The target is a DUF2188 domain-containing protein from Luteibacter, possibly just one domain of it.

Target sequence: MSTSSRHMRIYVMHPPEPGADWAVRVDASRPQRFRLEREALTYALRQARINNEAGFKVELRVEDDHGHWRAVAL

Starting minibinder, 75 residues: SRELERRLDRRFEEYVRRHPEERERAEYAHRRIINFLREEPDADVGAMIDEAAKFLPDFRRAMKEVYEEYVRELQ

The target site combines strand residues, including Tyr11, Met13, Trp69 and the charged Arg9, Arg61 and Glu63, with loop residues such as His14 to Glu17. All structures and binding effects here are computed rather than measured. Each variant is made by editing the template, meaning the best binder so far.

Are Arg31 to Asn and Phe55 to Tyr, together, bad news for binding?

Prediction: No, they are very good news, and this variant becomes the template. Position 31, in helix 2, gives up a glancing contact with target His66. In a binder loop, Tyr55 keeps a ring against target Pro16 and Glu17 but leaves Ala20, while binder Arg32 gains contacts with target His14 and Pro15. A closer fit to this target loop may explain the gain, though neither edit is tested alone.

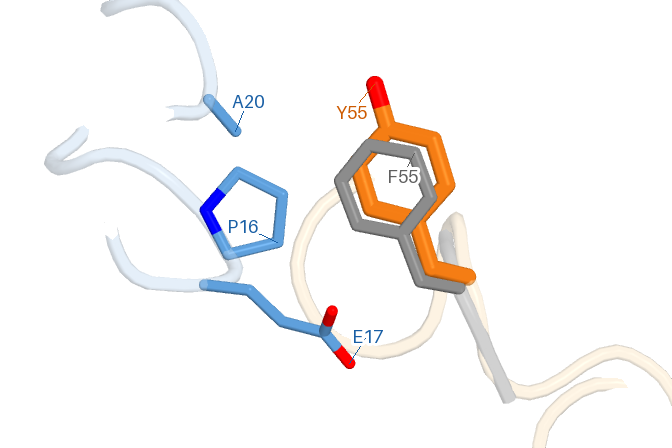
Phe55 to Tyr, with the old side chain gray, the new one orange, and target Pro16, Glu17 and Ala20 blue. The close-ups each come from a single predicted structure, whose polar contacts are dashed; the text goes by what most predictions agree on, which may be fewer bonds.

Can I order Tyr28 to Ile with Asp44 to Arg without worrying about losing binding?

Prediction: No, binding likely drops sharply, and no reliable bound position emerges. In the template, Tyr28 in helix 2 only brushes target Pro15 and Pro16, and loop residue Asp44 grazes target Arg25. An arginine at 44 might repel that target arginine.

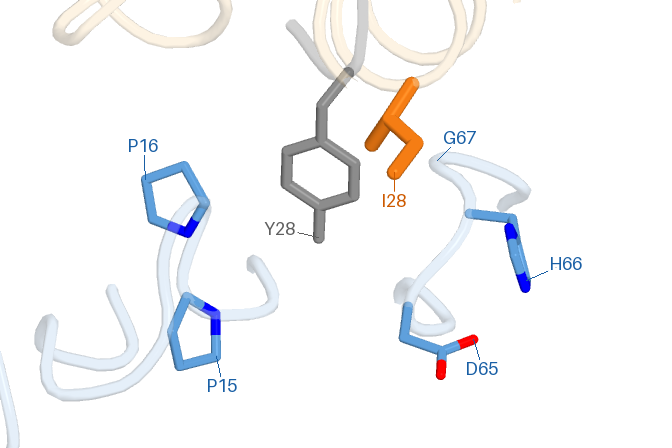
Tyr28 to Ile, near target Pro15, Pro16 and Asp65 to Gly67.

If I introduce Arg25 to Asp and Tyr28 to Pro, does binding go down?

Prediction: Yes, it drops steeply, leaving the binder's placement uncertain. Binder Arg25, in helix 2, forms a salt bridge with target Glu17. Aspartate reverses that charge, and proline may distort the same helix.

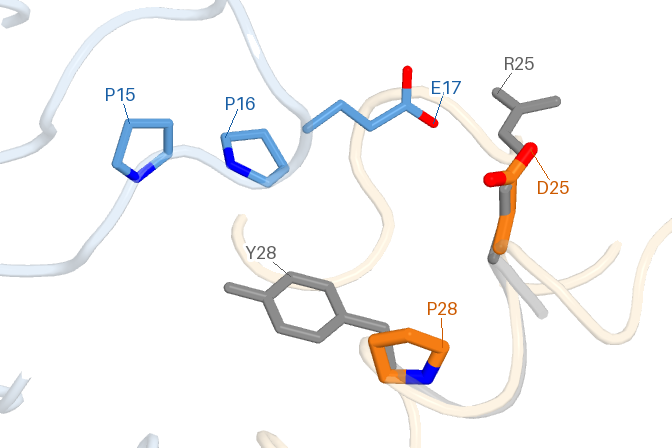
Arg25 to Asp and Tyr28 to Pro, overlaid on the template's pose beside target Pro15, Pro16 and Glu17.

Is Arg25 to Ala plus Asp42 to Ser bad news for binding?

Prediction: Yes, very bad news, with no dependable model of the complex. Alanine cannot form the salt bridge to target Glu17, while Asp42, in a binder loop, only skims target Arg9. A missing bridge would fit both variants at position 25, but each carries a second edit.

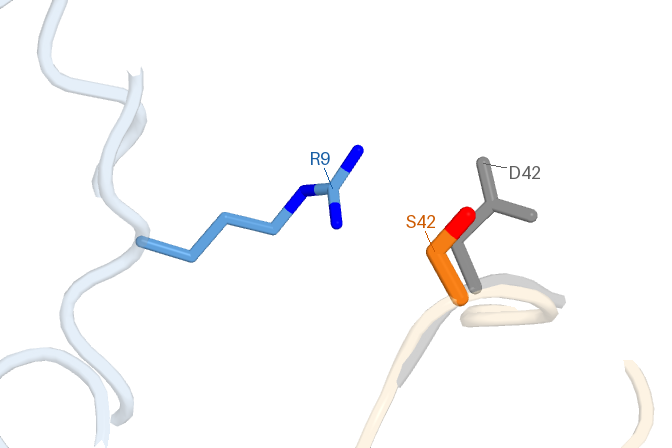
Asp42 to Ser, beside target Arg9.

Can I order Glu13 to Arg with Glu40 to Asn and still keep binding?

Prediction: Yes, binding should improve, and both edits join the template. Position 13, in helix 1, has no stable target contact before or after. In the binder loop, Asn40 gives up salt bridges to target Arg9 and Arg61 but still rests against Tyr11 and Trp69. The backbones of binder Glu39 and Pro41 now hydrogen-bond to target Arg61 and Arg9, respectively, so the shorter, neutral side chain may let the loop settle differently.

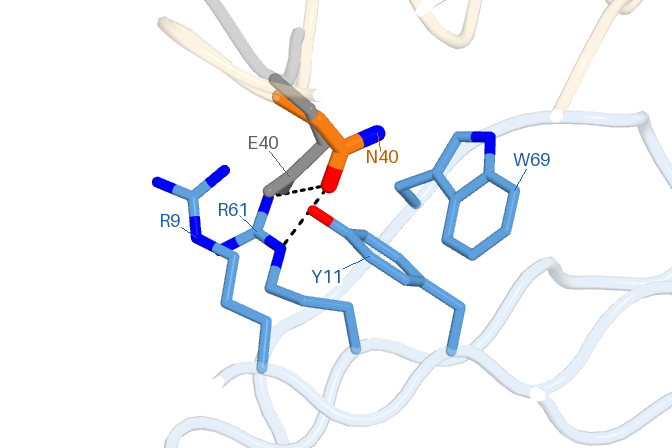
Glu40 to Asn, among target Arg9, Tyr11, Arg61 and Trp69.

So if I introduce Asp44 to Gly and Ala47 to Asp, does binding go down?

Prediction: Yes, by a wide margin, and the binder cannot be placed reliably. Ala47, in helix 3, lies against target Arg25, which Asp44 just reaches. Aspartate might seem a good partner for arginine, but it may fit poorly here, or glycine may loosen the binder loop.

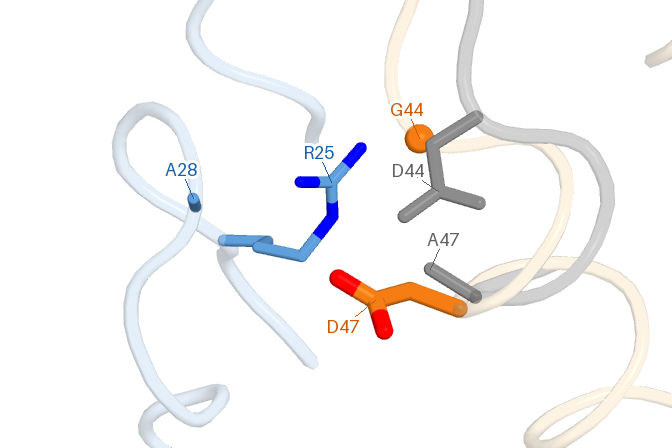
Asp44 to Gly and Ala47 to Asp, overlaid on the template's pose near target Arg25 and Ala28.

Do Glu39 to Lys and Tyr55 to Pro spell trouble for binding?

Prediction: Yes, serious trouble, with no convincing bound arrangement. Glu39, in helix 2, hydrogen-bonds to target His68 and the backbone of Trp69, and lysine probably cannot replace its hydrogen-bond-accepting carboxylate. Proline also removes the aromatic ring lying against target Pro16 and Glu17.

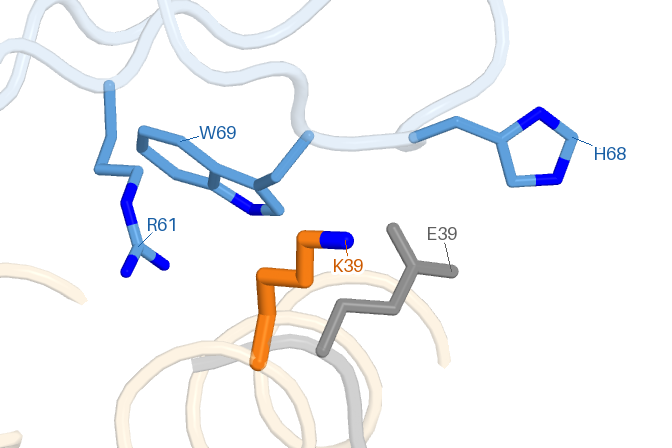
Glu39 to Lys, beside target Arg61, His68 and Trp69.

Can I order Met48 to Phe without fear of losing binding?

Prediction: Yes, binding should improve, and Phe48 enters the template. Both side chains reach from helix 3 to target Met13 and Trp69. A rigid aromatic ring plausibly fills this hydrophobic patch better than flexible methionine. The gain comes even though binder Arg32 loses its hydrogen bond to target Pro15, and binder Ala47 its packing against target Arg25.

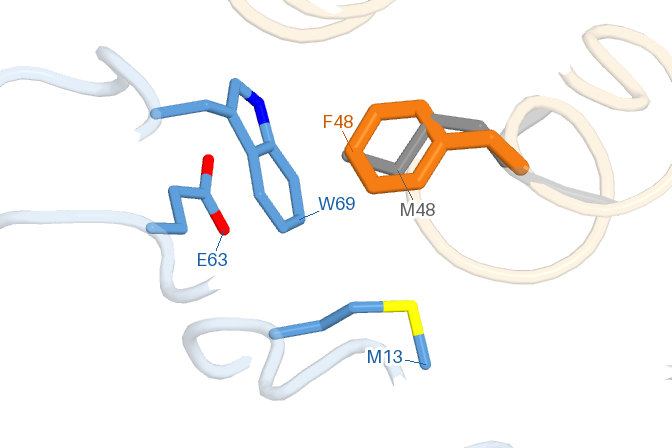
Met48 to Phe, with target Met13, Glu63 and Trp69.

If I introduce Asn35 to Ser and Phe48 to Tyr, does binding fall?

Prediction: Yes, it drops. In helix 2, Ser35 loses asparagine's hydrogen bond to the backbone of target Gly67. Tyr48 keeps the hydrophobic contacts and adds a hydrogen bond to target Glu63, which may not repay the cost of burying a hydroxyl. Either edit could be responsible.

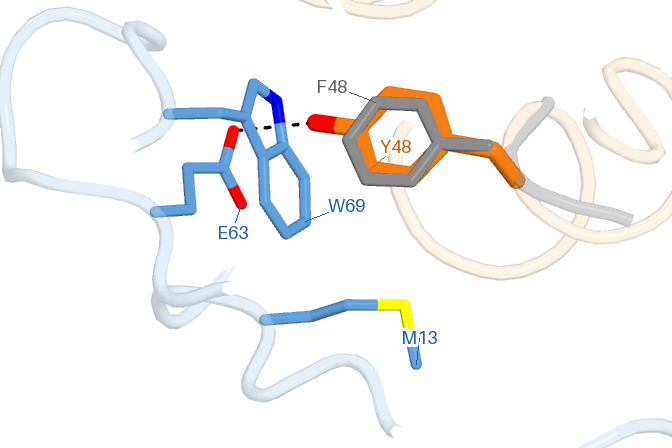
Phe48 to Tyr, with target Met13, Glu63 and Trp69.

Is Glu39 to Leu with Asp44 to Ser bad news for binding?

Prediction: Yes, very bad news, and the complex becomes uncertain. Leucine's side chain cannot hydrogen-bond to target His68 or Trp69, and serine removes a negative charge near target Arg25. As with Lys39, the missing carboxylate is a plausible cause.

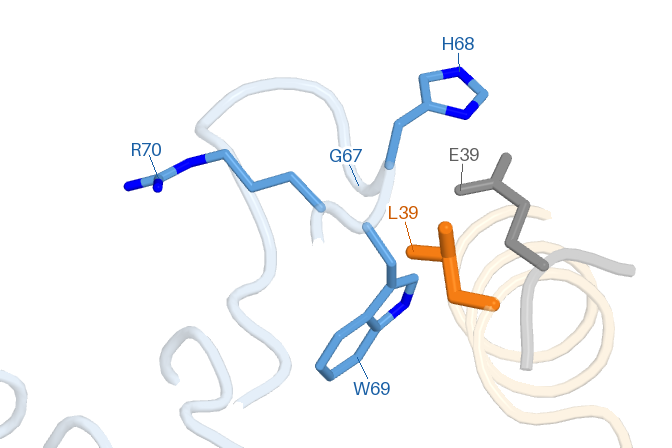
Glu39 to Leu, overlaid on the template's pose by target Gly67, His68, Trp69 and Arg70.

Can I order Asn35 to Ile without worrying about losing binding?

Prediction: Yes, binding should hold about steady, though the template keeps Asn35. Isoleucine lacks the hydrogen bond to target Gly67 but nestles against Gly67 and His68, and binder Asp42 gains a salt bridge to target Arg9. These contacts apparently compensate.

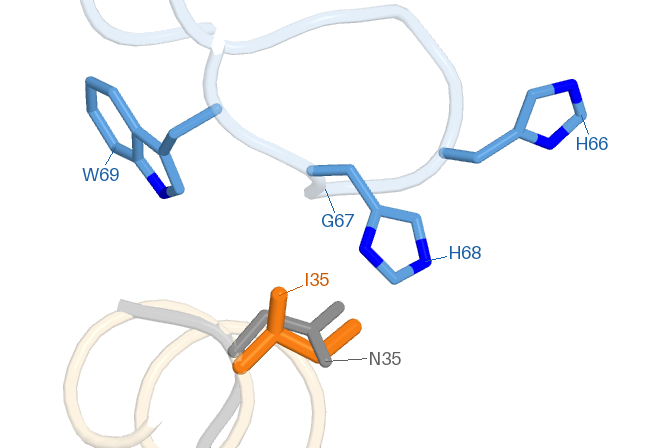
Asn35 to Ile, alongside target His66, Gly67, His68 and Trp69.

So if I introduce Arg32 to Glu and Ala52 to Pro, does binding go down?

Prediction: Yes, it drops heavily, with no trustworthy placement. From helix 2, Arg32 hydrogen-bonds to the backbone of target His14 and forms a salt bridge with Glu63, which glutamate would likely repel. Ala52 scarcely reaches target Pro16, but proline there could disrupt helix 3.

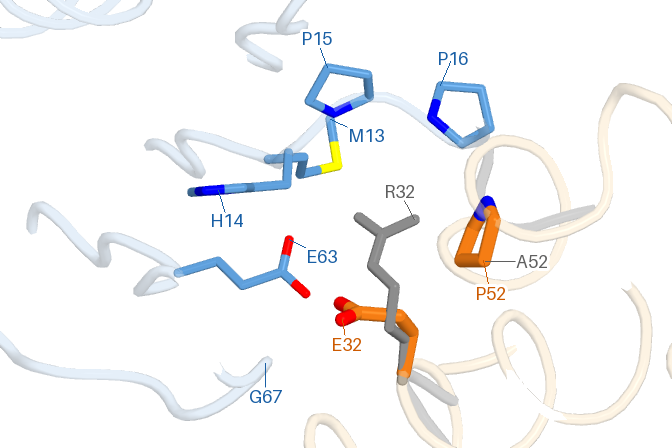
Arg32 to Glu and Ala52 to Pro, overlaid on the template's pose near target His14, Pro16 and Glu63.

Are Phe36 to Ile and Phe48 to Val bad news for binding?

Prediction: Yes, the loss is large, and no clear binding mode remains. Phe36, in helix 2, rests on target Tyr11 and Trp69, and Phe48 on target Met13 and Trp69. The smaller, branched replacements are still hydrophobic but probably cannot cover the same surface.

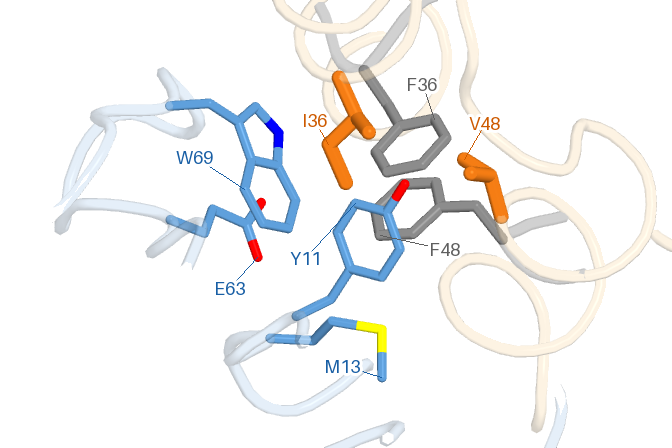
Phe36 to Ile and Phe48 to Val, overlaid on the template's pose by target Tyr11, Met13 and Trp69.

Can I order Tyr28 to Gly with Ala52 to Tyr and keep binding intact?

Prediction: No, binding likely drops. Gly28 makes no lasting target contact, while Tyr52 reaches target Met13 and hydrogen-bonds to Glu63. Binder Arg32, Asn35 and Glu39 each lose a contact, suggesting that the added bulk or the flexible glycine unsettles helix 2.

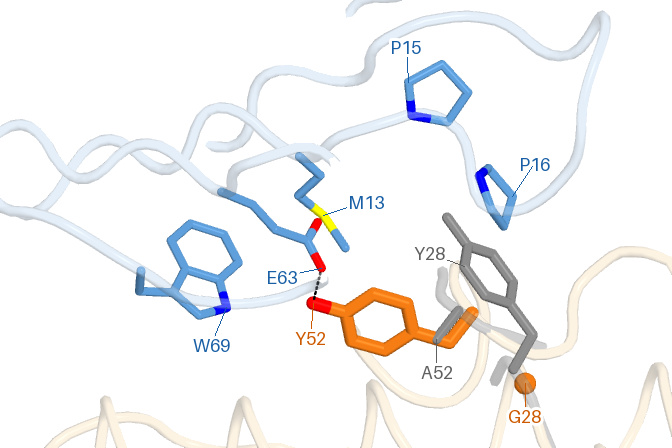
Tyr28 to Gly and Ala52 to Tyr, with target Met13, Pro15, Pro16 and Glu63.

If I introduce Asp42 to Thr and Ala52 to Trp, does binding weaken?

Prediction: Yes, it drops, despite new hydrogen bonds from Thr42 to target Arg9 and from Trp52 to target Glu63. Binder Asn35 switches its hydrogen bond from target Gly67 to His66, and binder Asn40 and Pro41 lose contacts with target Trp69 and Arg9, respectively. The new interactions may displace better ones.

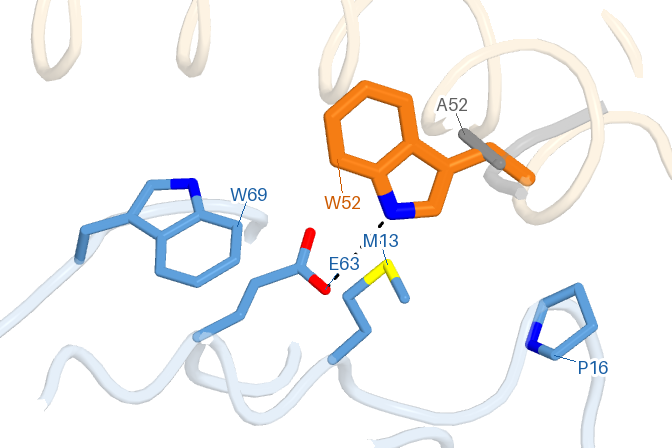
Ala52 to Trp, among target Met13, Pro16, Glu63 and Trp69.

Is Phe36 to Trp plus Ala52 to Phe bad news for binding?

Prediction: Yes, very bad news, and the binder's position is unresolved. Tryptophan may be too large for the place Phe36 occupies against target Tyr11 and Trp69, and a ring at binder position 52 may add crowding.

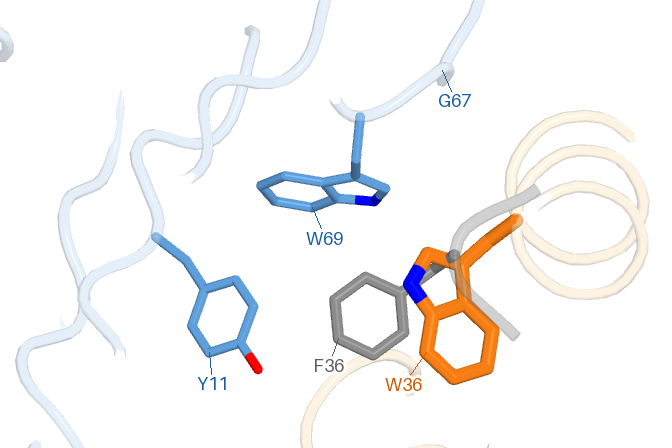
Phe36 to Trp, beside target Tyr11, Gly67 and Trp69.

The best design overall carries Glu13 to Arg, Arg31 to Asn, Glu40 to Asn, Met48 to Phe and Phe55 to Tyr. It has a confidently modelled interface and is predicted to bind far better than the starting design.

Final sequence: SRELERRLDRRFREYVRRHPEERERAEYAHNRIINFLRENPDADVGAFIDEAAKYLPDFRRAMKEVYEEYVRELQ

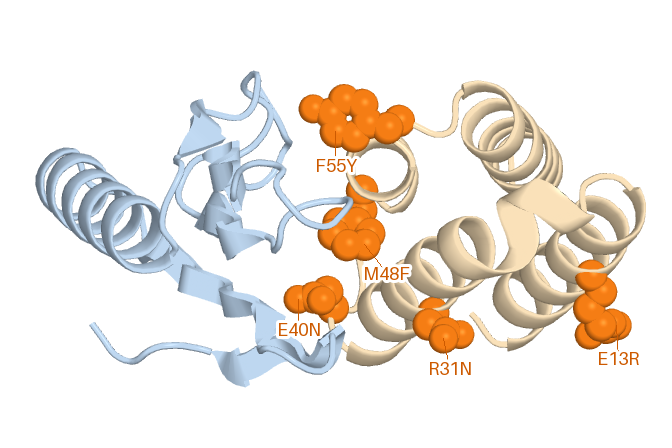
The whole final complex, with the target pale blue, the binder pale orange, and side chains that differ from the start as orange spheres.

Against this target, the predictions favor phenylalanines at binder positions 36 and 48, covering target Tyr11, Met13 and Trp69. Around them, they favor binder Arg25 and Arg32 opposite target Glu17 and Glu63, binder Glu39 beside target His68, a neutral Asn40 in the binder loop, and binder Tyr55 against target Pro16. Binder position 35 accepts either asparagine or isoleucine. Only Phe48 and Ile35 are tested alone, so the other preferences are inferred from paired edits.

The predictions argue against reversing the binder's charges at 25, 32 and 39, putting proline in its contact helices, shrinking or enlarging Phe36 and Phe48, and replacing Ala52 with a large ring, even one that adds a hydrogen bond. They also favor keeping binder Tyr28 and Asp44, since every variant that changes either fares worse, although their light contacts do not explain why.